Substitutions in an antibody Fv modeled against a Nostoc peptidoglycan-binding domain

The target was a peptidoglycan-binding domain-containing protein from an unclassified Nostoc, possibly a single domain of it: MNRFNGLQLGDSGLRVKQLQQQLKDIGLYTDAIDGKLSESVKNAIVNFQTSKKMQADGIVGIKTWVALLWI

The starting Fv, numbered sequentially along each chain, was: VH: DVQLVESGGGLVQPGGSRKLSCAASGFTFSEYGMHWVRQAPEMGLEWVAYIVFNGKVKYYGDTVKGRFTISRDNPKNTLFLQMTSLRSEDTAMYYCARGRERLGGERNGEYYWGQGTSVTVSS VL: NIMLTQSPSSLAVSAGERVTMSCKSTQSLLNELKNRNRLAWYQQKPGQSPKLLIYWASTRQSGVPDRFTGSGSGTDFTLTINSVQPEDLAVYYCHQDYSGHTFGGGTKLEIK

In silico complex, binder last:
Amino acid sequence: MNRFNGLQLGDSGLRVKQLQQQLKDIGLYTDAIDGKLSESVKNAIVNFQTSKKMQADGIVGIKTWVALLWI
Amino acid sequence: DVQLVESGGGLVQPGGSRKLSCAASGFTFSEYGMHWVRQAPEMGLEWVAYIVFNGKVKYYGDTVKGRFTISRDNPKNTLFLQMTSLRSEDTAMYYCARGRERLGGERNGEYYWGQGTSVTVSS
Amino acid sequence: NIMLTQSPSSLAVSAGERVTMSCKSTQSLLNELKNRNRLAWYQQKPGQSPKLLIYWASTRQSGVPDRFTGSGSGTDFTLTINSVQPEDLAVYYCHQDYSGHTFGGGTKLEIK
Repeated sequence: MNRFNGLQLGDSGLRVKQLQQQLKDIGLYTDAIDGKLSESVKNAIVNFQTSKKMQADGIVGIKTWVALLWI
Repeated sequence: DVQLVESGGGLVQPGGSRKLSCAASGFTFSEYGMHWVRQAPEMGLEWVAYIVFNGKVKYYGDTVKGRFTISRDNPKNTLFLQMTSLRSEDTAMYYCARGRERLGGERNGEYYWGQGTSVTVSS
Repeated sequence: NIMLTQSPSSLAVSAGERVTMSCKSTQSLLNELKNRNRLAWYQQKPGQSPKLLIYWASTRQSGVPDRFTGSGSGTDFTLTINSVQPEDLAVYYCHQDYSGHTFGGGTKLEIK
């Protein structure tokens, strides 16, 4: 099983809510804060990763989390 | 000081098109997402659209989705709203606004609004 | 969609009086992880654009007089103006940005 410990499309829960809120706080997301990692959330993640010249895979692992918190 | 100046309003026929502009100054425009909000005569406020700082992601209210397009030109510090298939219920004062969301996280609840530009959709 | 209901729709008071107005949400606006209610209050004076008064339900925007106080949590929120001044004549709107963006219908404050 490829368990990356990252949040990705289709995931749900409190960690996704935290992600949505952080993306909103930095101006990259203004859709639902519902704890569901939708295409809209993925698009915001990819935009962030691209802007930071990271691998833009739409998956929030440790590197992406650190970058989101240290922005 | 932060300034937002809307333009491009006026009278337009139903089914017509119009492009609004918002000139921004007094802040680093490319660091902020931007909003359009409207207010029909003697009515409340309705959120219309949002565009992220680099223009790559856009969000729309249900009443305008498919008819309006938000865009930005960061080198020119300008926000746009392209409106098409206009209806009488689109008659409103249109404001651009800078919220407190930006790269680096939310700061000081600093919300700024322009003075608005009026759009009237009438035969 | 989150709906906001403001009450009363209008009221008139004398200068110096205390005013309260309500904003009720169909869903909780509390971000429990950050312990913040994503509810704001705006003032719109005649002929002017809206001006932010209160954000996160109870935090005054810089430059807003301390007679303006926001309170409440979850679904029920109140804006209070202690000792109303003539320049407070306006329509007051609540706004949520917890999930999407919604404005209340407004409360019109008139000074007798």

All structures were computed, and the binding outcomes drawn from them are predictions, not measurements.

Once heavy R102Y was made in CDR-H3, the predicted interaction was strengthened, and this variant became the running best. The arginine had only grazed target D25, I26 and G27, whereas the tyrosine lay against L28 and hydrogen-bonded to S51, probably suiting a patch with both nonpolar and polar parts. Neighboring heavy L103 gained a backbone hydrogen bond with target I26, although heavy E106 lost one with D25.

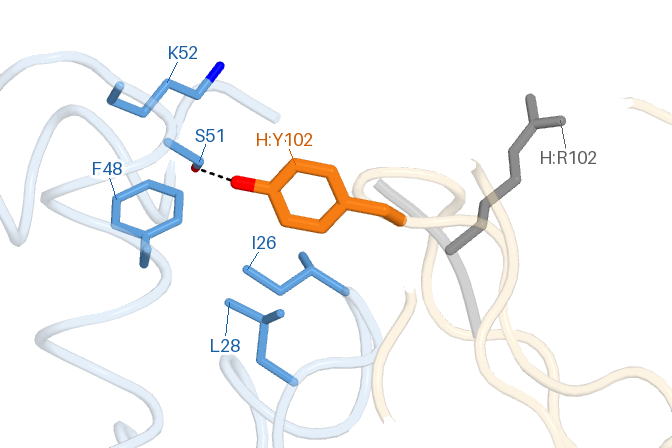
Heavy R102Y near target L28 and S51, with the old side chain gray, the new one orange and target residues blue. Each close-up shows one of several predicted models, with close polar atoms joined by dashes; a bond that most other predictions lack is treated as absent in the text.

Under heavy Y59G/G105R, the predicted interface became much weaker, and the complex could not be modeled reliably. Heavy Y59 in CDR-H2 had covered the target loop from L28 to D31 and hydrogen-bonded to the L28 backbone, while heavy G105 in CDR-H3 had been peripheral. Removing the ring was the likelier cause, but the effects were not separated.

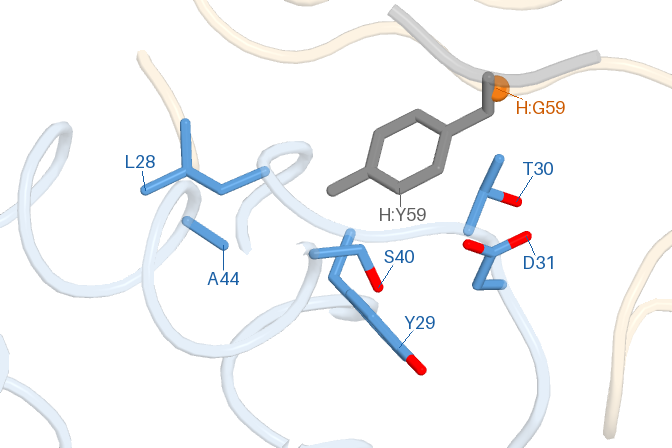
Heavy Y59G, laid onto the earlier pose, beside target L28, Y29, T30 and D31.

Carrying heavy Y50T/L103M, the modeled complex appeared far less stable than the running best, and its arrangement was uncertain. Heavy Y50 in CDR-H2 had touched target T30 and hydrogen-bonded to the G27 backbone, a reach that threonine probably lacked. Heavy L103 had contacted target K52 and I71 besides bonding to I26, so either substitution could have contributed.

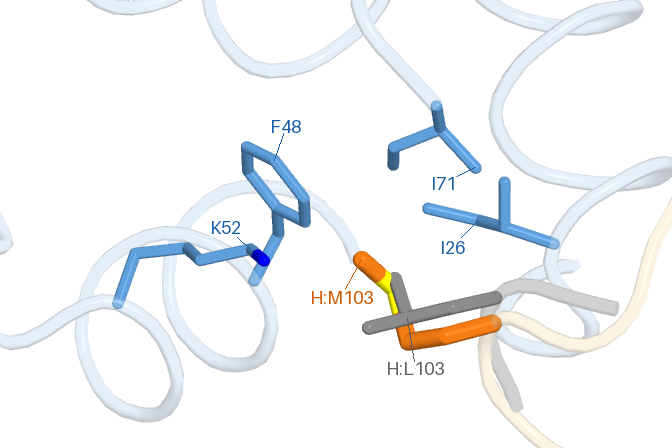
Heavy L103M near target I26, F48, K52 and I71.

Once light Y98K was made in CDR-L3, the predicted interaction was severely undermined. The tyrosine had rested against target I33, but the lysine scarcely reached I33 or K24. A flexible, charged chain was presumably a poor partner for an isoleucine, especially near another lysine.

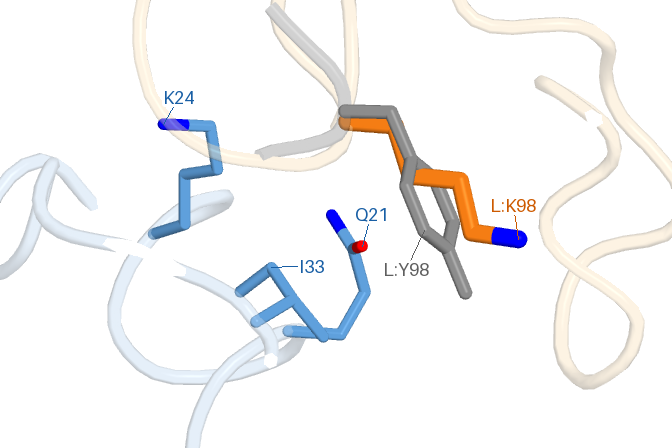
Light Y98K near target Q21, K24 and I33.

Under heavy R100Q/E106R, both in CDR-H3, the predicted interface became stronger, and the pair was carried forward. Heavy R100 had made only marginal contacts, whereas the glutamine fitted against target D25 and G27 and hydrogen-bonded to the D25 backbone. Heavy E106 had sat close to the like-charged D25, and its replacement made no persistent contact. The new bond or relief of repulsion might have helped, but neither substitution was tested alone.

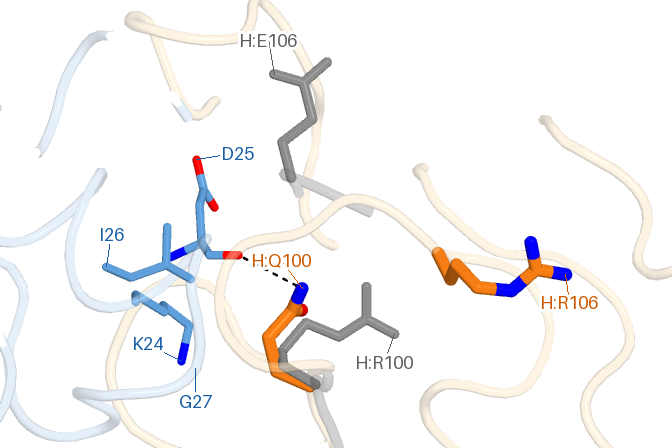
Heavy R100Q/E106R near target K24, D25, I26 and G27.

Carrying light D97G in CDR-L3, the modeled complex appeared far less stable than the running best, with no dependable binding geometry. The aspartate had lain against target K24 and hydrogen-bonded to it through its own backbone. Glycine removed an acidic side chain beside that lysine and may also have loosened the loop.

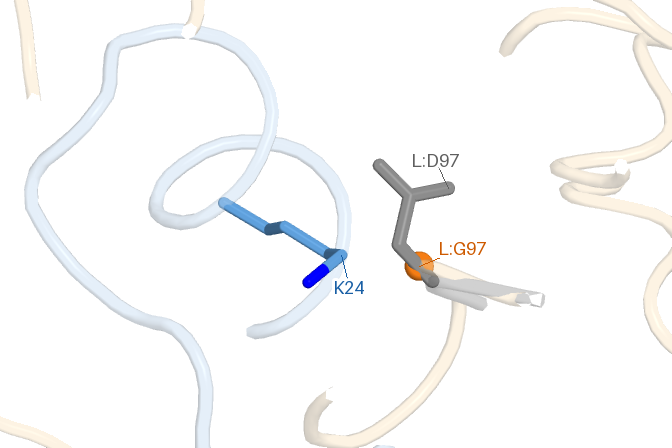
Light D97G, laid onto the earlier pose, beside target K24.

Once heavy Y102H was made, the predicted interaction was undermined. Histidine still touched target L28 and formed a hydrogen bond to the I26 backbone, but the bond to S51 disappeared, as did the one between heavy L103 and target I26. The smaller ring apparently could not span L28 and S51.

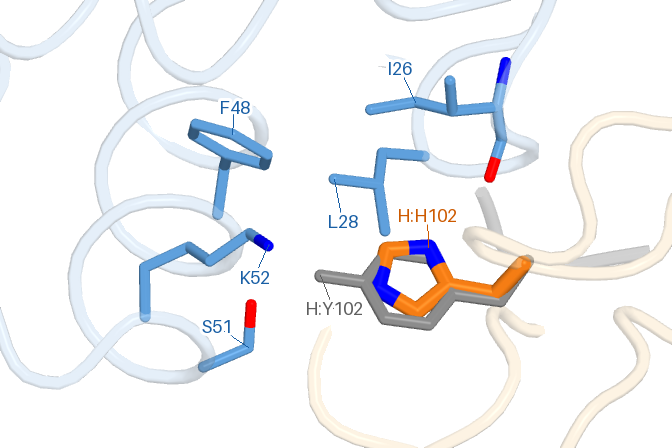
Heavy Y102H near target I26, L28 and S51.

Under heavy Y50G, the predicted interface became much weaker, and the Fv could not be placed on the target with confidence. Glycine offered nothing to replace the tyrosine's hydrogen bond to the target G27 backbone or its contact with T30. This single substitution indicated that the side chain was important in its own right.

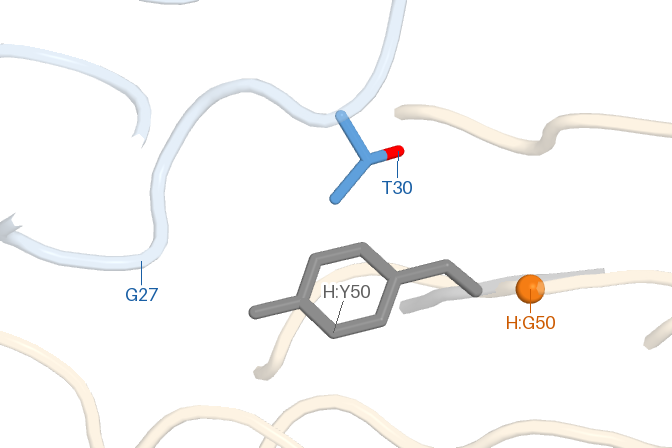
Heavy Y50G beside target G27 and T30.

Carrying heavy Y102Q with light Y98T, the modeled complex appeared far less stable than the running best, and its orientation was doubtful. Heavy Y102 had engaged target L28 and S51, while light Y98 had touched target I33 and, in this background, hydrogen-bonded to Q21. Their shares of the loss were unresolved, though replacing either ring alone had also been unfavorable.

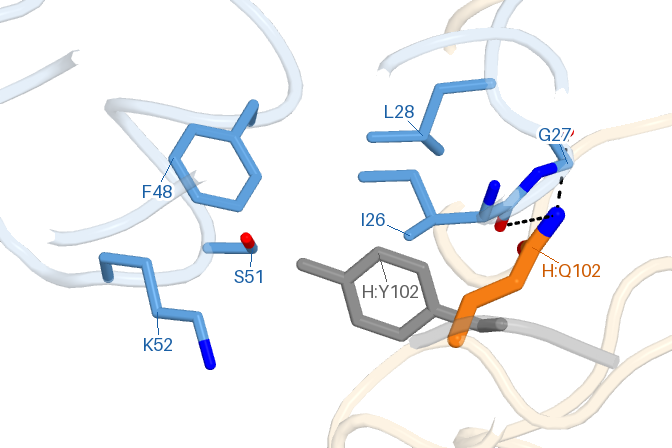
Heavy Y102Q near target L28, F48 and S51.

Once heavy N54S was made in CDR-H2, the predicted interaction was preserved at about the level of the running best, which kept its asparagine. Both side chains hydrogen-bonded to target N47 on a helix, suggesting that either small polar residue could serve. Several light-chain contacts shifted without evident net effect.

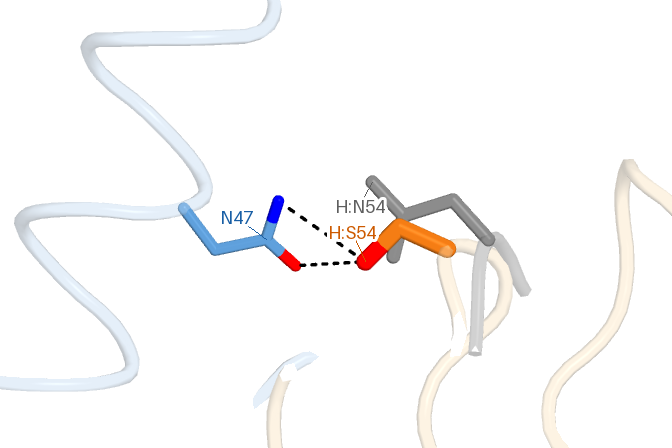
Heavy N54S beside target N47.

Under light N31T in CDR-L1, the predicted interface became stronger, and the substitution was retained. Threonine touched target Q21 as asparagine had. The gains lay next door, where light E32 reached the helical target residues L14 and K17 and made a backbone hydrogen bond to Q21. The compact, branched side chain may have seated the loop better against the helix.

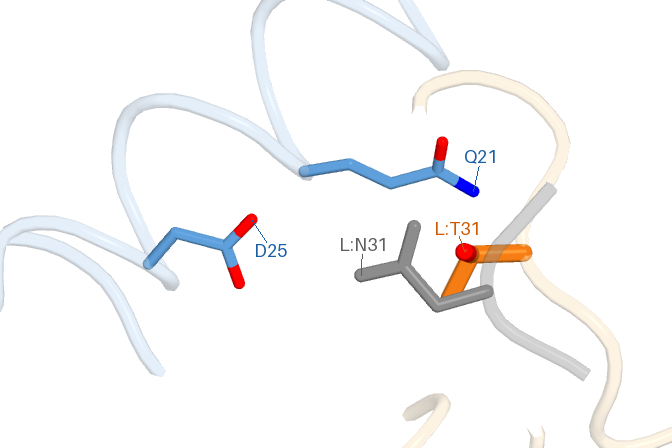
Light N31T near target Q21 and D25.

Carrying light T31Y, the modeled complex appeared less stable than the running best. Tyrosine added contact with target D25 and a hydrogen bond to the Q21 backbone, but light E32 lost its contacts with target L14 and K17, and heavy Y50 its packing against target G27. The bulky ring seemed to gain locally at its neighbors' expense.

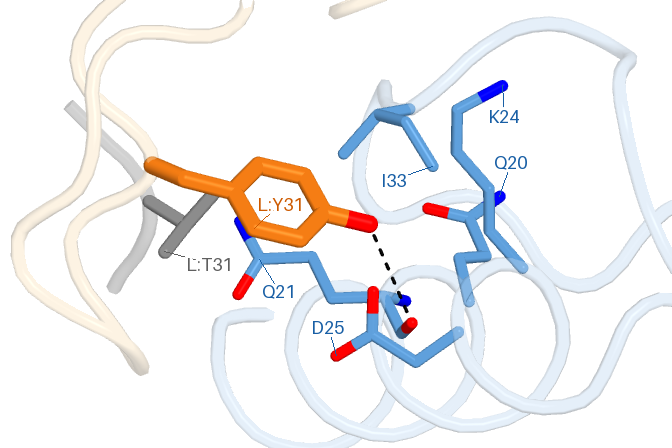
Light T31Y near target Q21, K24 and D25.

Once heavy Y59H was made, the predicted interaction was severely undermined. Where tyrosine had spanned target L28 to D31, histidine engaged only T30, hydrogen-bonding to its backbone. Heavy Y50 also lost its bond to target G27, and framework heavy W47 its contact with target T30. The full length of tyrosine was apparently needed to hold this loop in place.

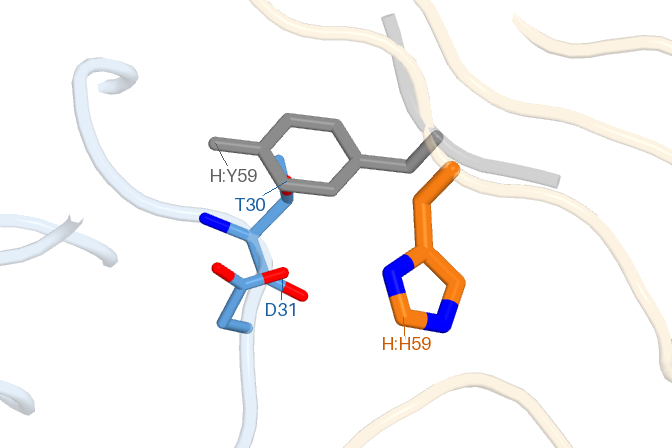
Heavy Y59H near target T30 and D31, with the old binder laid onto the new pose.

Under light D97S, the predicted interface became much weaker. Serine kept the backbone hydrogen bond to target K24 but no longer nestled against it, and heavy Y59 lost its packing against target L28. Taken with the glycine variant, this pointed to the aspartate side chain, perhaps its charge, although these small contact changes did not fully explain so large a loss.

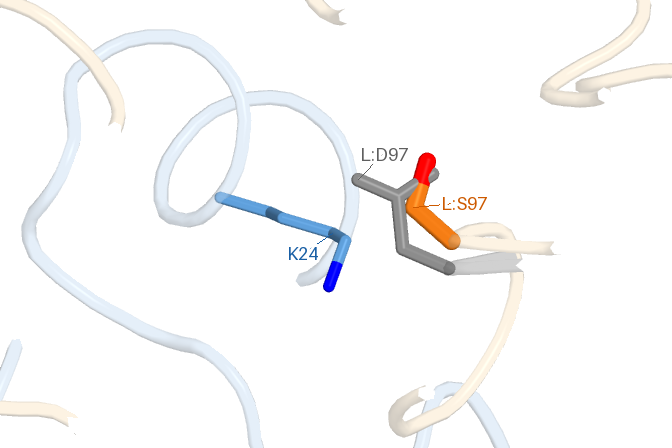
Light D97S beside target K24.

Carrying heavy V57L in CDR-H2, the modeled complex appeared more stable, and this variant became the running best. Leucine kept the valine's contacts with target N43 and N47 and added A44. Its extra carbon probably let it cover more of this helix face, including the nonpolar alanine.

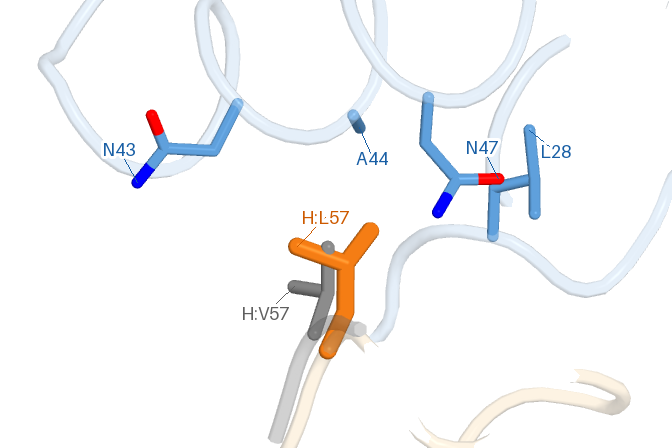
Heavy V57L near target N43, A44 and N47.

Once heavy R106D was made, the predicted interaction was essentially preserved, and the running best kept its arginine. The arginine had hardly met target D25, while the aspartate lay against it despite their like charge. This tolerance suggested that charge mattered little here, and hinted that the earlier paired gain owed more to heavy R100Q.

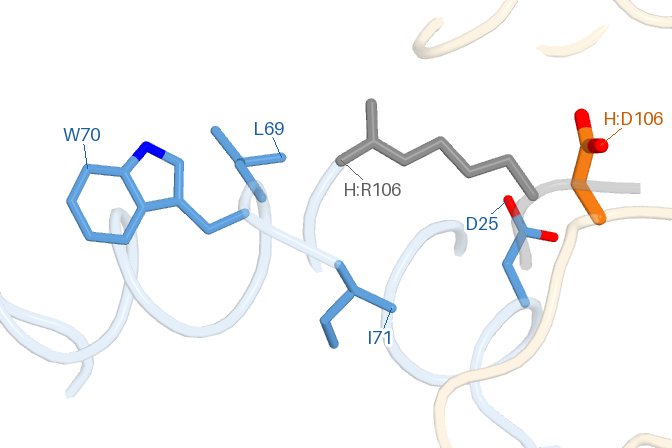
Heavy R106D near target D25.

The best design overall carried heavy V57L/R100Q/R102Y/E106R and light N31T. It was predicted to bind far better than the starting Fv, through a confidently modeled interface. Its sequence was: VH: DVQLVESGGGLVQPGGSRKLSCAASGFTFSEYGMHWVRQAPEMGLEWVAYIVFNGKLKYYGDTVKGRFTISRDNPKNTLFLQMTSLRSEDTAMYYCARGQEYLGGRRNGEYYWGQGTSVTVSS VL: NIMLTQSPSSLAVSAGERVTMSCKSTQSLLTELKNRNRLAWYQQKPGQSPKLLIYWASTRQSGVPDRFTGSGSGTDFTLTINSVQPEDLAVYYCHQDYSGHTFGGGTKLEIK

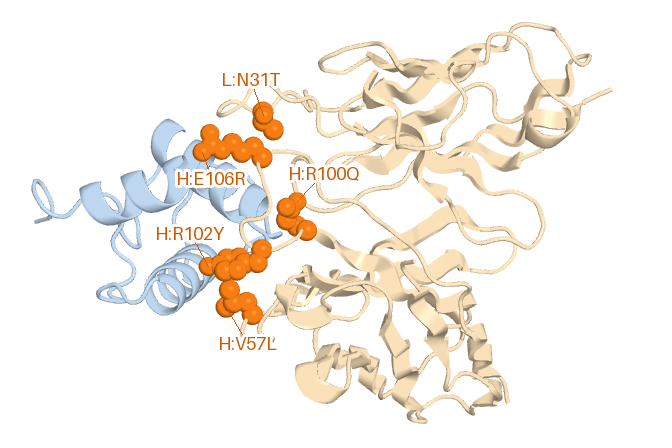
The whole final complex, with the target pale blue, the binder pale orange and side chains that differ from the start as orange spheres.

The predictions favored a binder that gripped the target's G27–D31 loop with tyrosines at heavy 50 and 59, each combining a broad ring with a hydrogen bond to the target backbone. They favored further tyrosines at heavy 102, bridging target L28 and S51, and at light 98, against target I33, together with aspartate at light 97 beside target K24. Along the target helices, leucine was preferred at heavy 57 and threonine at light 31, with heavy Q100 bonding to the target D25 backbone. Light K34 and R38 formed salt bridges with target D25 in both the starting and final models, but were never varied. Heavy 54 accepted asparagine or serine, and heavy 106 either charge. The predictions argued against replacing any of the four tyrosines, even with histidine at heavy 59 or 102, against shrinking light D97, and against a bulky ring at light 31.